# Side-chain substitutions in a nanobody against an Oscillospiraceae N-acetyltransferase

The binder, a nanobody, covers a surface of an Oscillospiraceae N-acetyltransferase where the first strand of the sequence shown lies beside a helix. All structures here are modeled, and every effect on binding is a prediction drawn from them, not a measurement.

Target sequence: MSLLAYSDGRVVGRIDSAVIASRFDGSKKAYLDWICVLKSYRHKGVAQKLMGALRRALKEEGIDTLVGLTASNGEAQSFYKSVPNSIMRDTGIWIDIS

Starting nanobody: QVQLVESGGGLVQAGGSLRLSCAASGSIDNIYYMGWYRQAPGKQRELVAVIDRRGKTLYADSVEGRSTISSDNAKNTVYLQLSSLKPEDTAVYYCNAAINLGTDIEILRLYWGQGTQVTVSS

The predicted pose of the binder on its target:
Amino acid sequence: MSLLAYSDGRVVGRIDSAVIASRFDGSKKAYLDWICVLKSYRHKGVAQKLMGALRRALKEEGIDTLVGLTASNGEAQSFYKSVPNSIMRDTGIWIDIS
Amino acid sequence: QVQLVESGGGLVQAGGSLRLSCAASGSIDNIYYMGWYRQAPGKQRELVAVIDRRGKTLYADSVEGRSTISSDNAKNTVYLQLSSLKPEDTAVYYCNAAINLGTDIEILRLYWGQGTQVTVSS
Repeated sequence: MSLLAYSDGRVVGRIDSAVIASRFDGSKKAYLDWICVLKSYRHKGVAQKLMGALRRALKEEGIDTLVGLTASNGEAQSFYKSVPNSIMRDTGIWIDIS
Repeated sequence: QVQLVESGGGLVQAGGSLRLSCAASGSIDNIYYMGWYRQAPGKQRELVAVIDRRGKTLYADSVEGRSTISSDNAKNTVYLQLSSLKPEDTAVYYCNAAINLGTDIEILRLYWGQGTQVTVSS
């Protein structure tokens, strides 16, 4: 599921998620892929509105879980803490397949 | 929910023509634009053409003069006419639709079709 934020006739931000269905029970989760906002539009609530719109769209499709890997920097951590019902519960790993 | 179904892909000789079709169904009342992107092996997906509800069009430079995007609003279908095809036009062509969700900032939800293969032989 991909959402774009438009302002002044141009894209100023985007959020992307992948919906994956369990092979065994059919349950669906969304995995956050990307969220970004143009520098000149940062700190104006664009990322919060994109996340809010994504959460509403996922809820309308019966998807109750959004999972993401968060950047470790303070700005990213502050953003995710601001998302209603967010928790940090597991550690992610990166495996280079070379 | 919006479903996009592409058709019209296939094998064509260089210099030939194809017409791609994309039918939209589902919750389509708020379509902001529809369009076509393509992805060749090992390359990023790139814009080909878009058309908005008023019929305004935008084309990528690589296909300008060799492509025409049009719409049939009664059938909720967009068409991409490709002519003077070259081997470098070989790609999977994806239909795309953007649906306006209506917020303080305009939020568009993107939908993609499954893709249709276009292969241009020399």

Numbering is sequential along each chain and follows no antibody scheme. Target residues are identified as such, and all others belong to the binder.

Initially, the nanobody's CDR3 loop runs along the target strand, with backbone hydrogen bonds to target Ser2, Leu4 and Tyr6. Its side chains also reach the helix, including target Val46, Lys49, Leu50 and Glu61. Each round modifies the incumbent, the best design so far, and is compared with it.

## Round 1

The substitution is leucine in place of Arg109, a CDR3 residue that rests against target Met1 and Leu3 and forms a salt bridge with target Glu61. It is predicted to weaken binding and is dropped. The variant cannot be placed reliably on the target. Leucine cannot pair with glutamate, and this design may depend on that pairing.

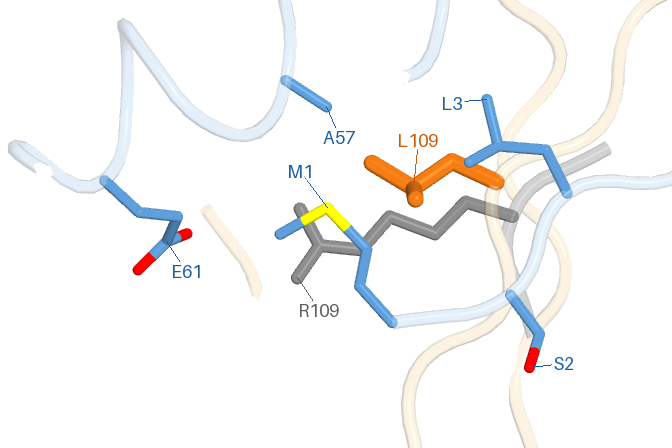
Leucine in place of Arg109 near target Met1, Leu3 and Glu61, with the old side chain gray, the new one orange and target residues blue. These views use one predicted model apiece and draw its polar contacts as dashes; some don't hold up in repeat predictions, and the text doesn't count them.

## Round 2

This round puts leucine in place of Ile105, which contacts target Val46 and Lys49 from CDR3. The variant is expected to bind about as well as the incumbent, which stays. Leucine meets the same residues, so either isomer seems to suit the valine and the hydrocarbon stem of the lysine.

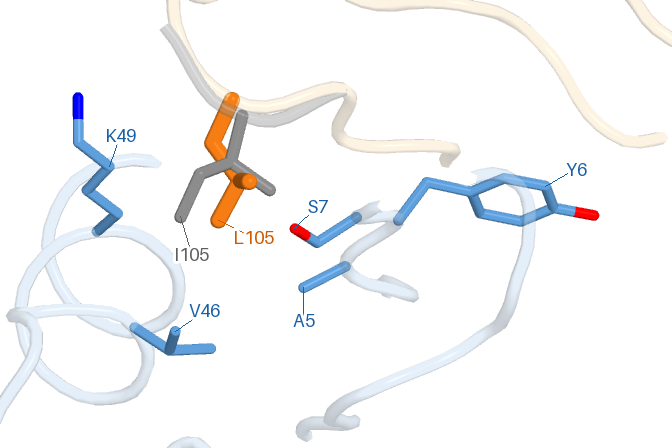
Leucine in place of Ile105, with target Val46 and Lys49.

## Round 3

CDR3 receives tyrosine in place of Leu101, leucine in place of Glu106 and leucine in place of Arg109. Leu101 only grazes target Leu3, Glu106 lies against target Tyr6 and hydrogen-bonds to its backbone, and Arg109 bridges to target Glu61. Scoring suggests better predicted binding, and the variant becomes the incumbent.

Tyr101 spreads across target Leu3, Ala53, Arg56, Ala57 and Glu60, hydrogen-bonding to Glu60 and making a backbone hydrogen bond with Arg56. Leu106 preserves the contacts with target Tyr6. Leu109 still meets target Met1 and Leu3 but gives up the salt bridge, while Tyr111 gains a hydrogen bond to target Glu61. Asp104 and Ile107 settle against target Lys49, and Leu110 loses its hold on the strand. The tyrosine's broad footprint is a plausible cause, although this round cannot separate the substitutions.

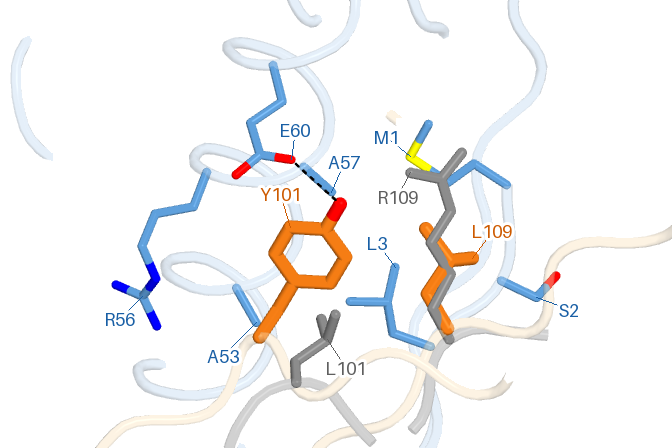
Leucine in place of Arg109 and tyrosine in place of Leu101, with target Met1, Leu3, Ala53, Arg56, Ala57 and Glu60.

## Round 4

The substitution is glutamine in place of Leu110, a CDR3 residue that now only brushes target Ser2. It is predicted to improve binding and is carried forward. Gln110 has no persistent partner on the target, so contacts do not explain the gain. A polar side chain may simply suit an exposed position.

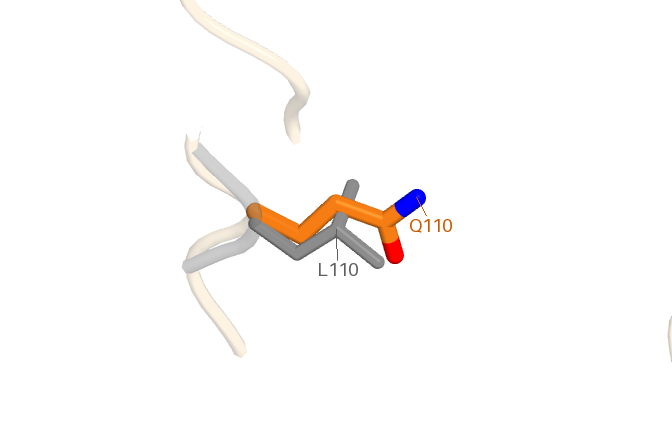
Glutamine in place of Leu110, with no target residue close enough to be drawn.

## Round 5

This variant has valine in place of Ile107, proline in place of Leu108 and valine in place of Tyr111, all in CDR3. Ile107 sits among target Leu3, Ala5, Lys49, Leu50 and Ala53. Leu108 pairs with the backbone of target Leu4 and contacts target Tyr6, while Tyr111 now only skims target Glu61.

The variant is expected to bind much less tightly than the incumbent and is discarded. No dependable complex emerges. Proline lacks the amide hydrogen used in strand pairing, and valine may underfill the space between strand and helix.

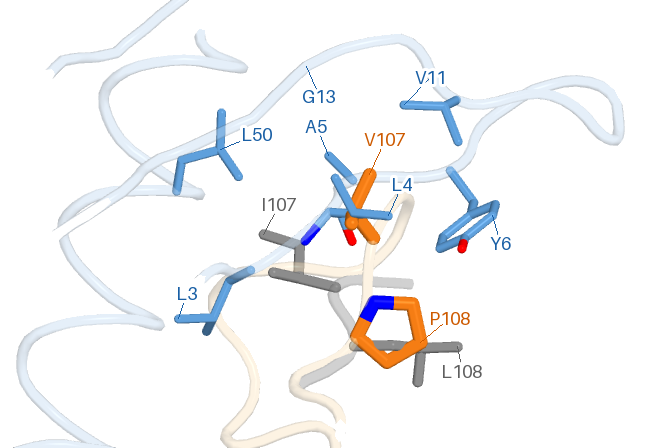
Valine in place of Ile107 and proline in place of Leu108, laid onto the earlier design's pose, with target Leu3, Leu4, Ala5, Tyr6 and Leu50.

## Round 6

CDR3 receives glycine in place of Tyr101, histidine in place of Gly102, glutamine in place of Thr103 and phenylalanine in place of Ile107. Tyr101 and Ile107 both span strand and helix. Gly102 and Thr103 lightly touch target Arg56, and Gly102 also grazes target Ala53.

Scoring suggests far poorer predicted binding, so the incumbent stands. The variant's placement is uncertain. Removing the tyrosine ring and crowding position 107 could each contribute.

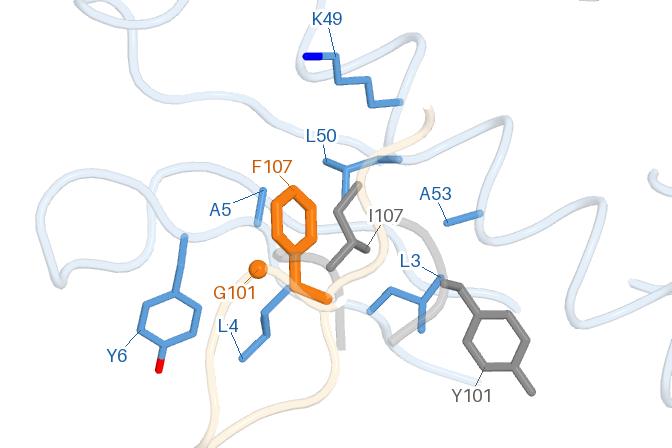
Phenylalanine in place of Ile107 and glycine in place of Tyr101, with target Leu3, Ala5, Lys49, Leu50 and Ala53.

## Round 7

The sole substitution is leucine in place of Tyr101, whose ring lies along the target helix and whose contacts include a hydrogen bond to target Glu60. It is predicted to weaken binding greatly and is rejected. Leucine retains target Leu3 and the backbone hydrogen bond with target Arg56, but loses the helix packing and the bond to Glu60. This isolates Tyr101 as a major contributor, probably through its reach and its hydroxyl.

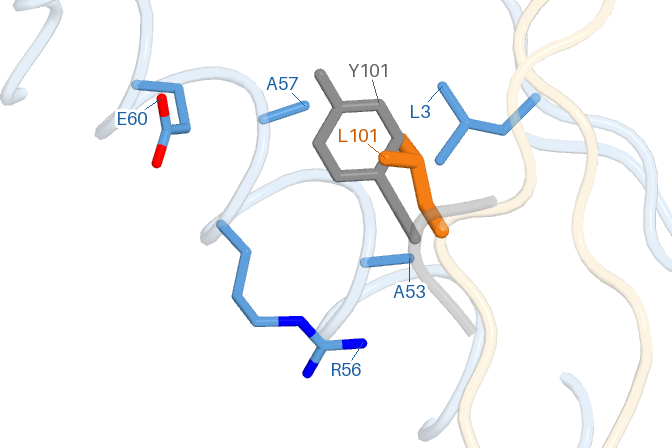
Leucine in place of Tyr101, with target Leu3, Ala53, Arg56, Ala57 and Glu60.

## Round 8

This round combines asparagine in place of Ser27 in CDR1 with valine in place of Thr103, phenylalanine in place of Leu106 and proline in place of Leu108. Ser27 and Thr103 make glancing contact with target Glu60 and Arg56, respectively. Leu106 and Leu108 pair with the target strand and flank its Tyr6.

The variant is expected to bind far less tightly than the incumbent and is set aside. It has no trustworthy bound arrangement. As in round 5, proline may interrupt strand pairing, although it is never tested alone.

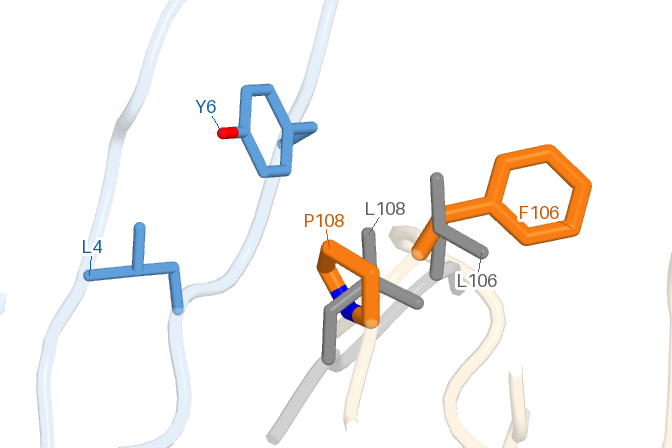
Proline in place of Leu108 and phenylalanine in place of Leu106, with target Leu4 and Tyr6.

## Round 9

The substitutions are proline in place of Thr103, glutamate in place of Ile105 and serine in place of Leu108. The original side chains respectively skim target Arg56, rest against target Lys49 and contact target Tyr6.

Scoring suggests much poorer predicted binding, and none is kept. The models settle on no convincing complex. Polar replacements remove hydrophobic surface along the strand, and proline may distort the loop.

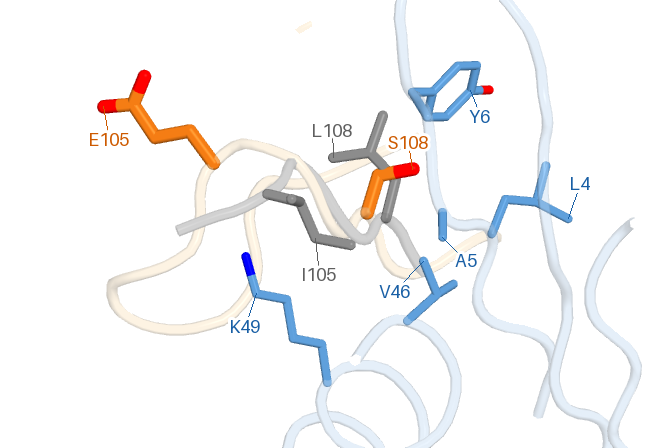
Serine in place of Leu108 and glutamate in place of Ile105, with target Leu4, Tyr6, Val46 and Lys49.

## Round 10

CDR3 takes methionine in place of Gly102, tryptophan in place of Asp104 and serine in place of Leu109. Gly102 lies at the edge of the target helix, Asp104 forms a salt bridge with target Lys49, and Leu109 covers target Met1 and Leu3.

The combination is predicted to weaken binding sharply and is dropped. Its position on the target is unresolved. Possible causes include the lost charge pair, reduced hydrophobic cover and the loss of a glycine that may let the loop turn.

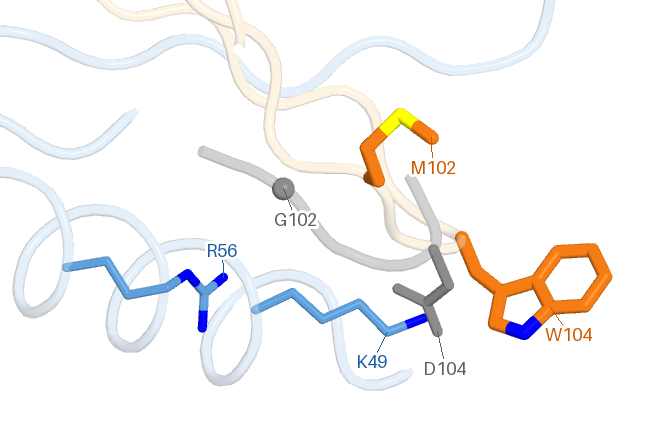
Tryptophan in place of Asp104 and methionine in place of Gly102, laid onto the earlier design's pose, with target Lys49 and Arg56.

## Round 11

This round tests isoleucine in place of Tyr101, the residue stretching from target Leu3 to Glu60. The variant is expected to bind much less tightly than the incumbent, which is retained. Isoleucine reaches target Leu3 and Ala53 and keeps the backbone hydrogen bond with target Arg56, while Gln110 gains a backbone pairing with target Ser2. Like leucine, however, it seems too short to cover target Ala57 and Glu60.

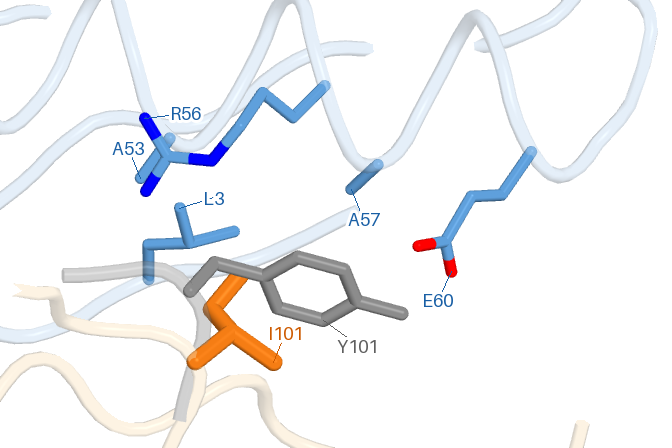
Isoleucine in place of Tyr101, with target Leu3, Ala53, Arg56, Ala57 and Glu60.

## Round 12

The substitution is glutamate in place of Leu58, a CDR2 residue with no lasting contact with the target. Scoring suggests essentially unchanged predicted binding, and the incumbent stays. Glu58 also remains clear of the interface, which probably explains why the added charge matters little.

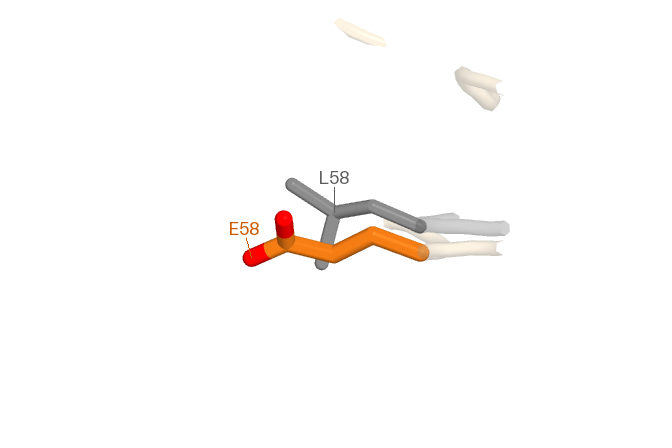
Glutamate in place of Leu58, with no target residue near enough to be drawn.

## Round 13

CDR3 receives valine in place of Ile99, leucine in place of Tyr101 and arginine in place of Leu109. Ile99 does not engage the target, Tyr101 covers the helix, and Leu109 meets target Met1 and Leu3.

The set is predicted to weaken binding and is not adopted. Val99 stays off the interface, Leu101 loses the helix packing, and Arg109 restores the salt bridge with target Glu61. The decline is milder than in round 7, so the bridge may partly offset the missing tyrosine, though a role for Val99 cannot be excluded.

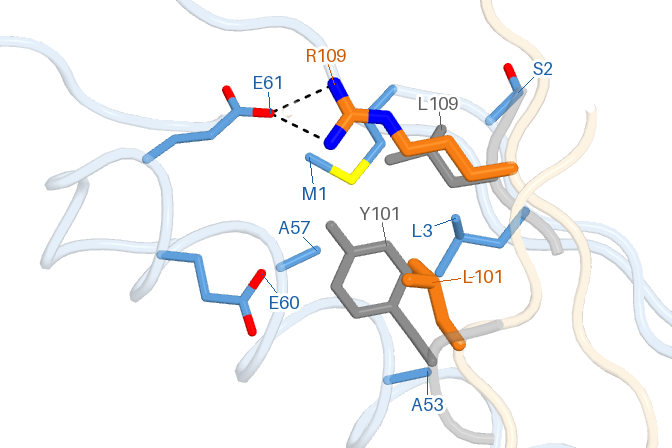
Leucine in place of Tyr101 and arginine in place of Leu109, with target Met1, Leu3, Ala57, Glu60 and Glu61.

## Round 14

This variant has alanine in place of Ile105, glutamine in place of Ile107 and asparagine in place of Tyr111. Ile105 contacts target Lys49, Ile107 fills the groove between strand and helix, and Tyr111 grazes target Glu61.

The variant is expected to bind far less tightly than the incumbent and is discarded. No reliable binding geometry is found. A polar amide is probably ill suited to the hydrophobic groove, and alanine offers less surface for packing.

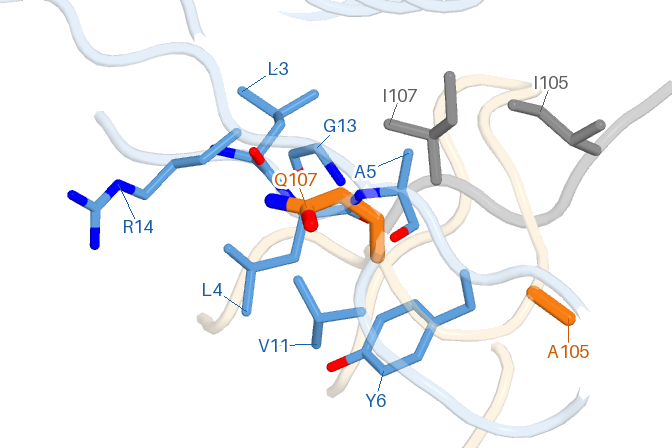
Glutamine in place of Ile107 and alanine in place of Ile105, laid onto the earlier design's pose, with target Leu3, Leu4, Ala5 and Tyr6.

## Round 15

Serine in place of Asp29, a CDR1 residue without a regular target partner, joins the substitutions of round 13: valine in place of Ile99, leucine in place of Tyr101 and arginine in place of Leu109. Of the residues replaced, only Tyr101 and Leu109 engage the target.

Scoring suggests poorer predicted binding, and the incumbent is kept. Ser29 adds no contact, and the bridge from Arg109 to target Glu61 again appears insufficient to replace the tyrosine's hold on the helix.

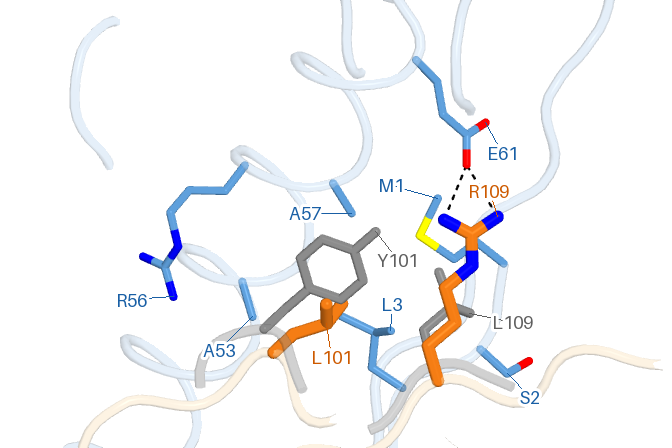
Leucine in place of Tyr101 and arginine in place of Leu109, with target Met1, Leu3, Arg56, Ala57 and Glu61.

## Round 16

The substitutions are threonine in place of Ile28 and asparagine in place of Tyr33 in CDR1, glutamate in place of Leu58, and leucine in place of Ile105. Only Ile105 has a consistent target contact, with Lys49.

Together they are predicted to improve binding, and all are carried forward. Leu105 reaches target Ala5 and Val46 as well as Lys49, and framework Gln1 gains a backbone hydrogen bond with target Glu60. The other new residues stay off the interface. Leu105 and Glu58 were each neutral alone in earlier rounds, so the gain may involve the CDR1 changes or the combination.

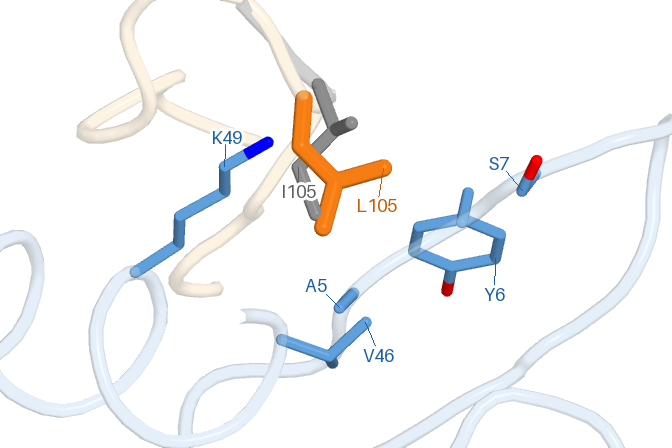
Leucine in place of Ile105, with target Ala5, Val46 and Lys49.

## Round 17

CDR3 takes phenylalanine in place of Tyr101, lysine in place of Leu106 and phenylalanine in place of Tyr111. In the incumbent, Tyr101 and Tyr111 hydrogen-bond to target Glu60 and Glu61, respectively, and Leu106 pairs with target Tyr6.

The variant is expected to bind less tightly than the incumbent and is rejected. Phe101 preserves the packing but loses the bond to Glu60, Phe111 disengages, and Lys106 maintains the Tyr6 contacts. The backbone hydrogen bond involving Gln1 shifts from target Glu60 to Glu61. The missing hydroxyls are a likely cause, although the lysine may contribute.

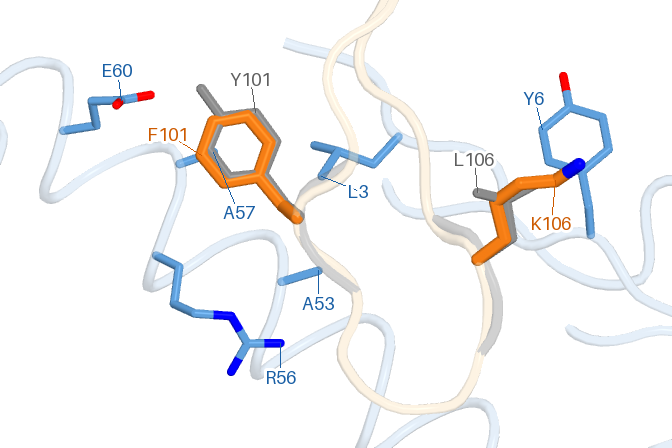
Phenylalanine in place of Tyr101 and lysine in place of Leu106, with target Leu3, Tyr6, Arg56 and Glu60.

## Final design and the target's preferences

The best design is that of round 16, which also carries the substitutions from rounds 3 and 4. It is predicted to bind far better than the starting nanobody, with moderate confidence in the modeled interface.

Final nanobody: QVQLVESGGGLVQAGGSLRLSCAASGSTDNIYNMGWYRQAPGKQRELVAVIDRRGKTEYADSVEGRSTISSDNAKNTVYLQLSSLKPEDTAVYYCNAAINYGTDLLILLQYWGQGTQVTVSS

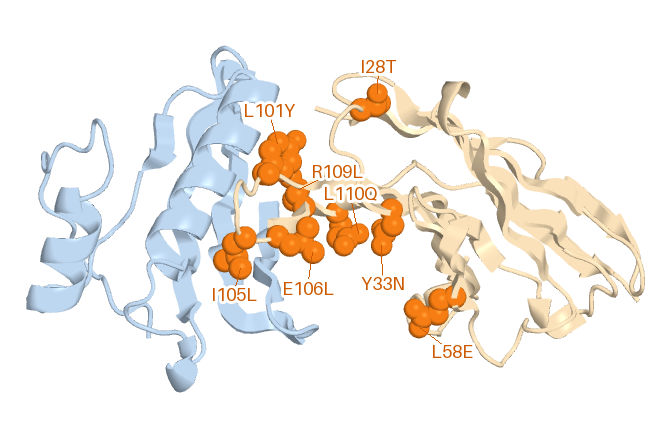
The whole final complex, with the target pale blue, the binder pale orange and side chains that differ from the start shown as orange spheres.

The predictions favor a CDR3 that pairs with the target strand while covering the adjacent helix. The clearest preference is for tyrosine at position 101, which lies across target Ala53, Arg56 and Ala57 and hydrogen-bonds to target Glu60. Leucine and isoleucine there are strongly disfavored.

The remaining preferences rest largely on contacts and combined substitutions. Positions 106 and 108 supply backbone pairing with target Tyr6 and Leu4, and leucine suits both. Isoleucine at 107 fills the hydrophobic groove, with leucine or isoleucine at 105 beside it. Leucine at 109 covers target Met1 and Leu3, but appears favorable only in designs that also have Tyr101. Asp104 and Tyr111 provide polar partners for target Lys49 and Glu61, and glutamine is preferred to leucine at 110.

The predictions argue against proline in the paired strand, small or polar replacements for the hydrophobic contacts, and removal of the hydroxyls that face the target's glutamates.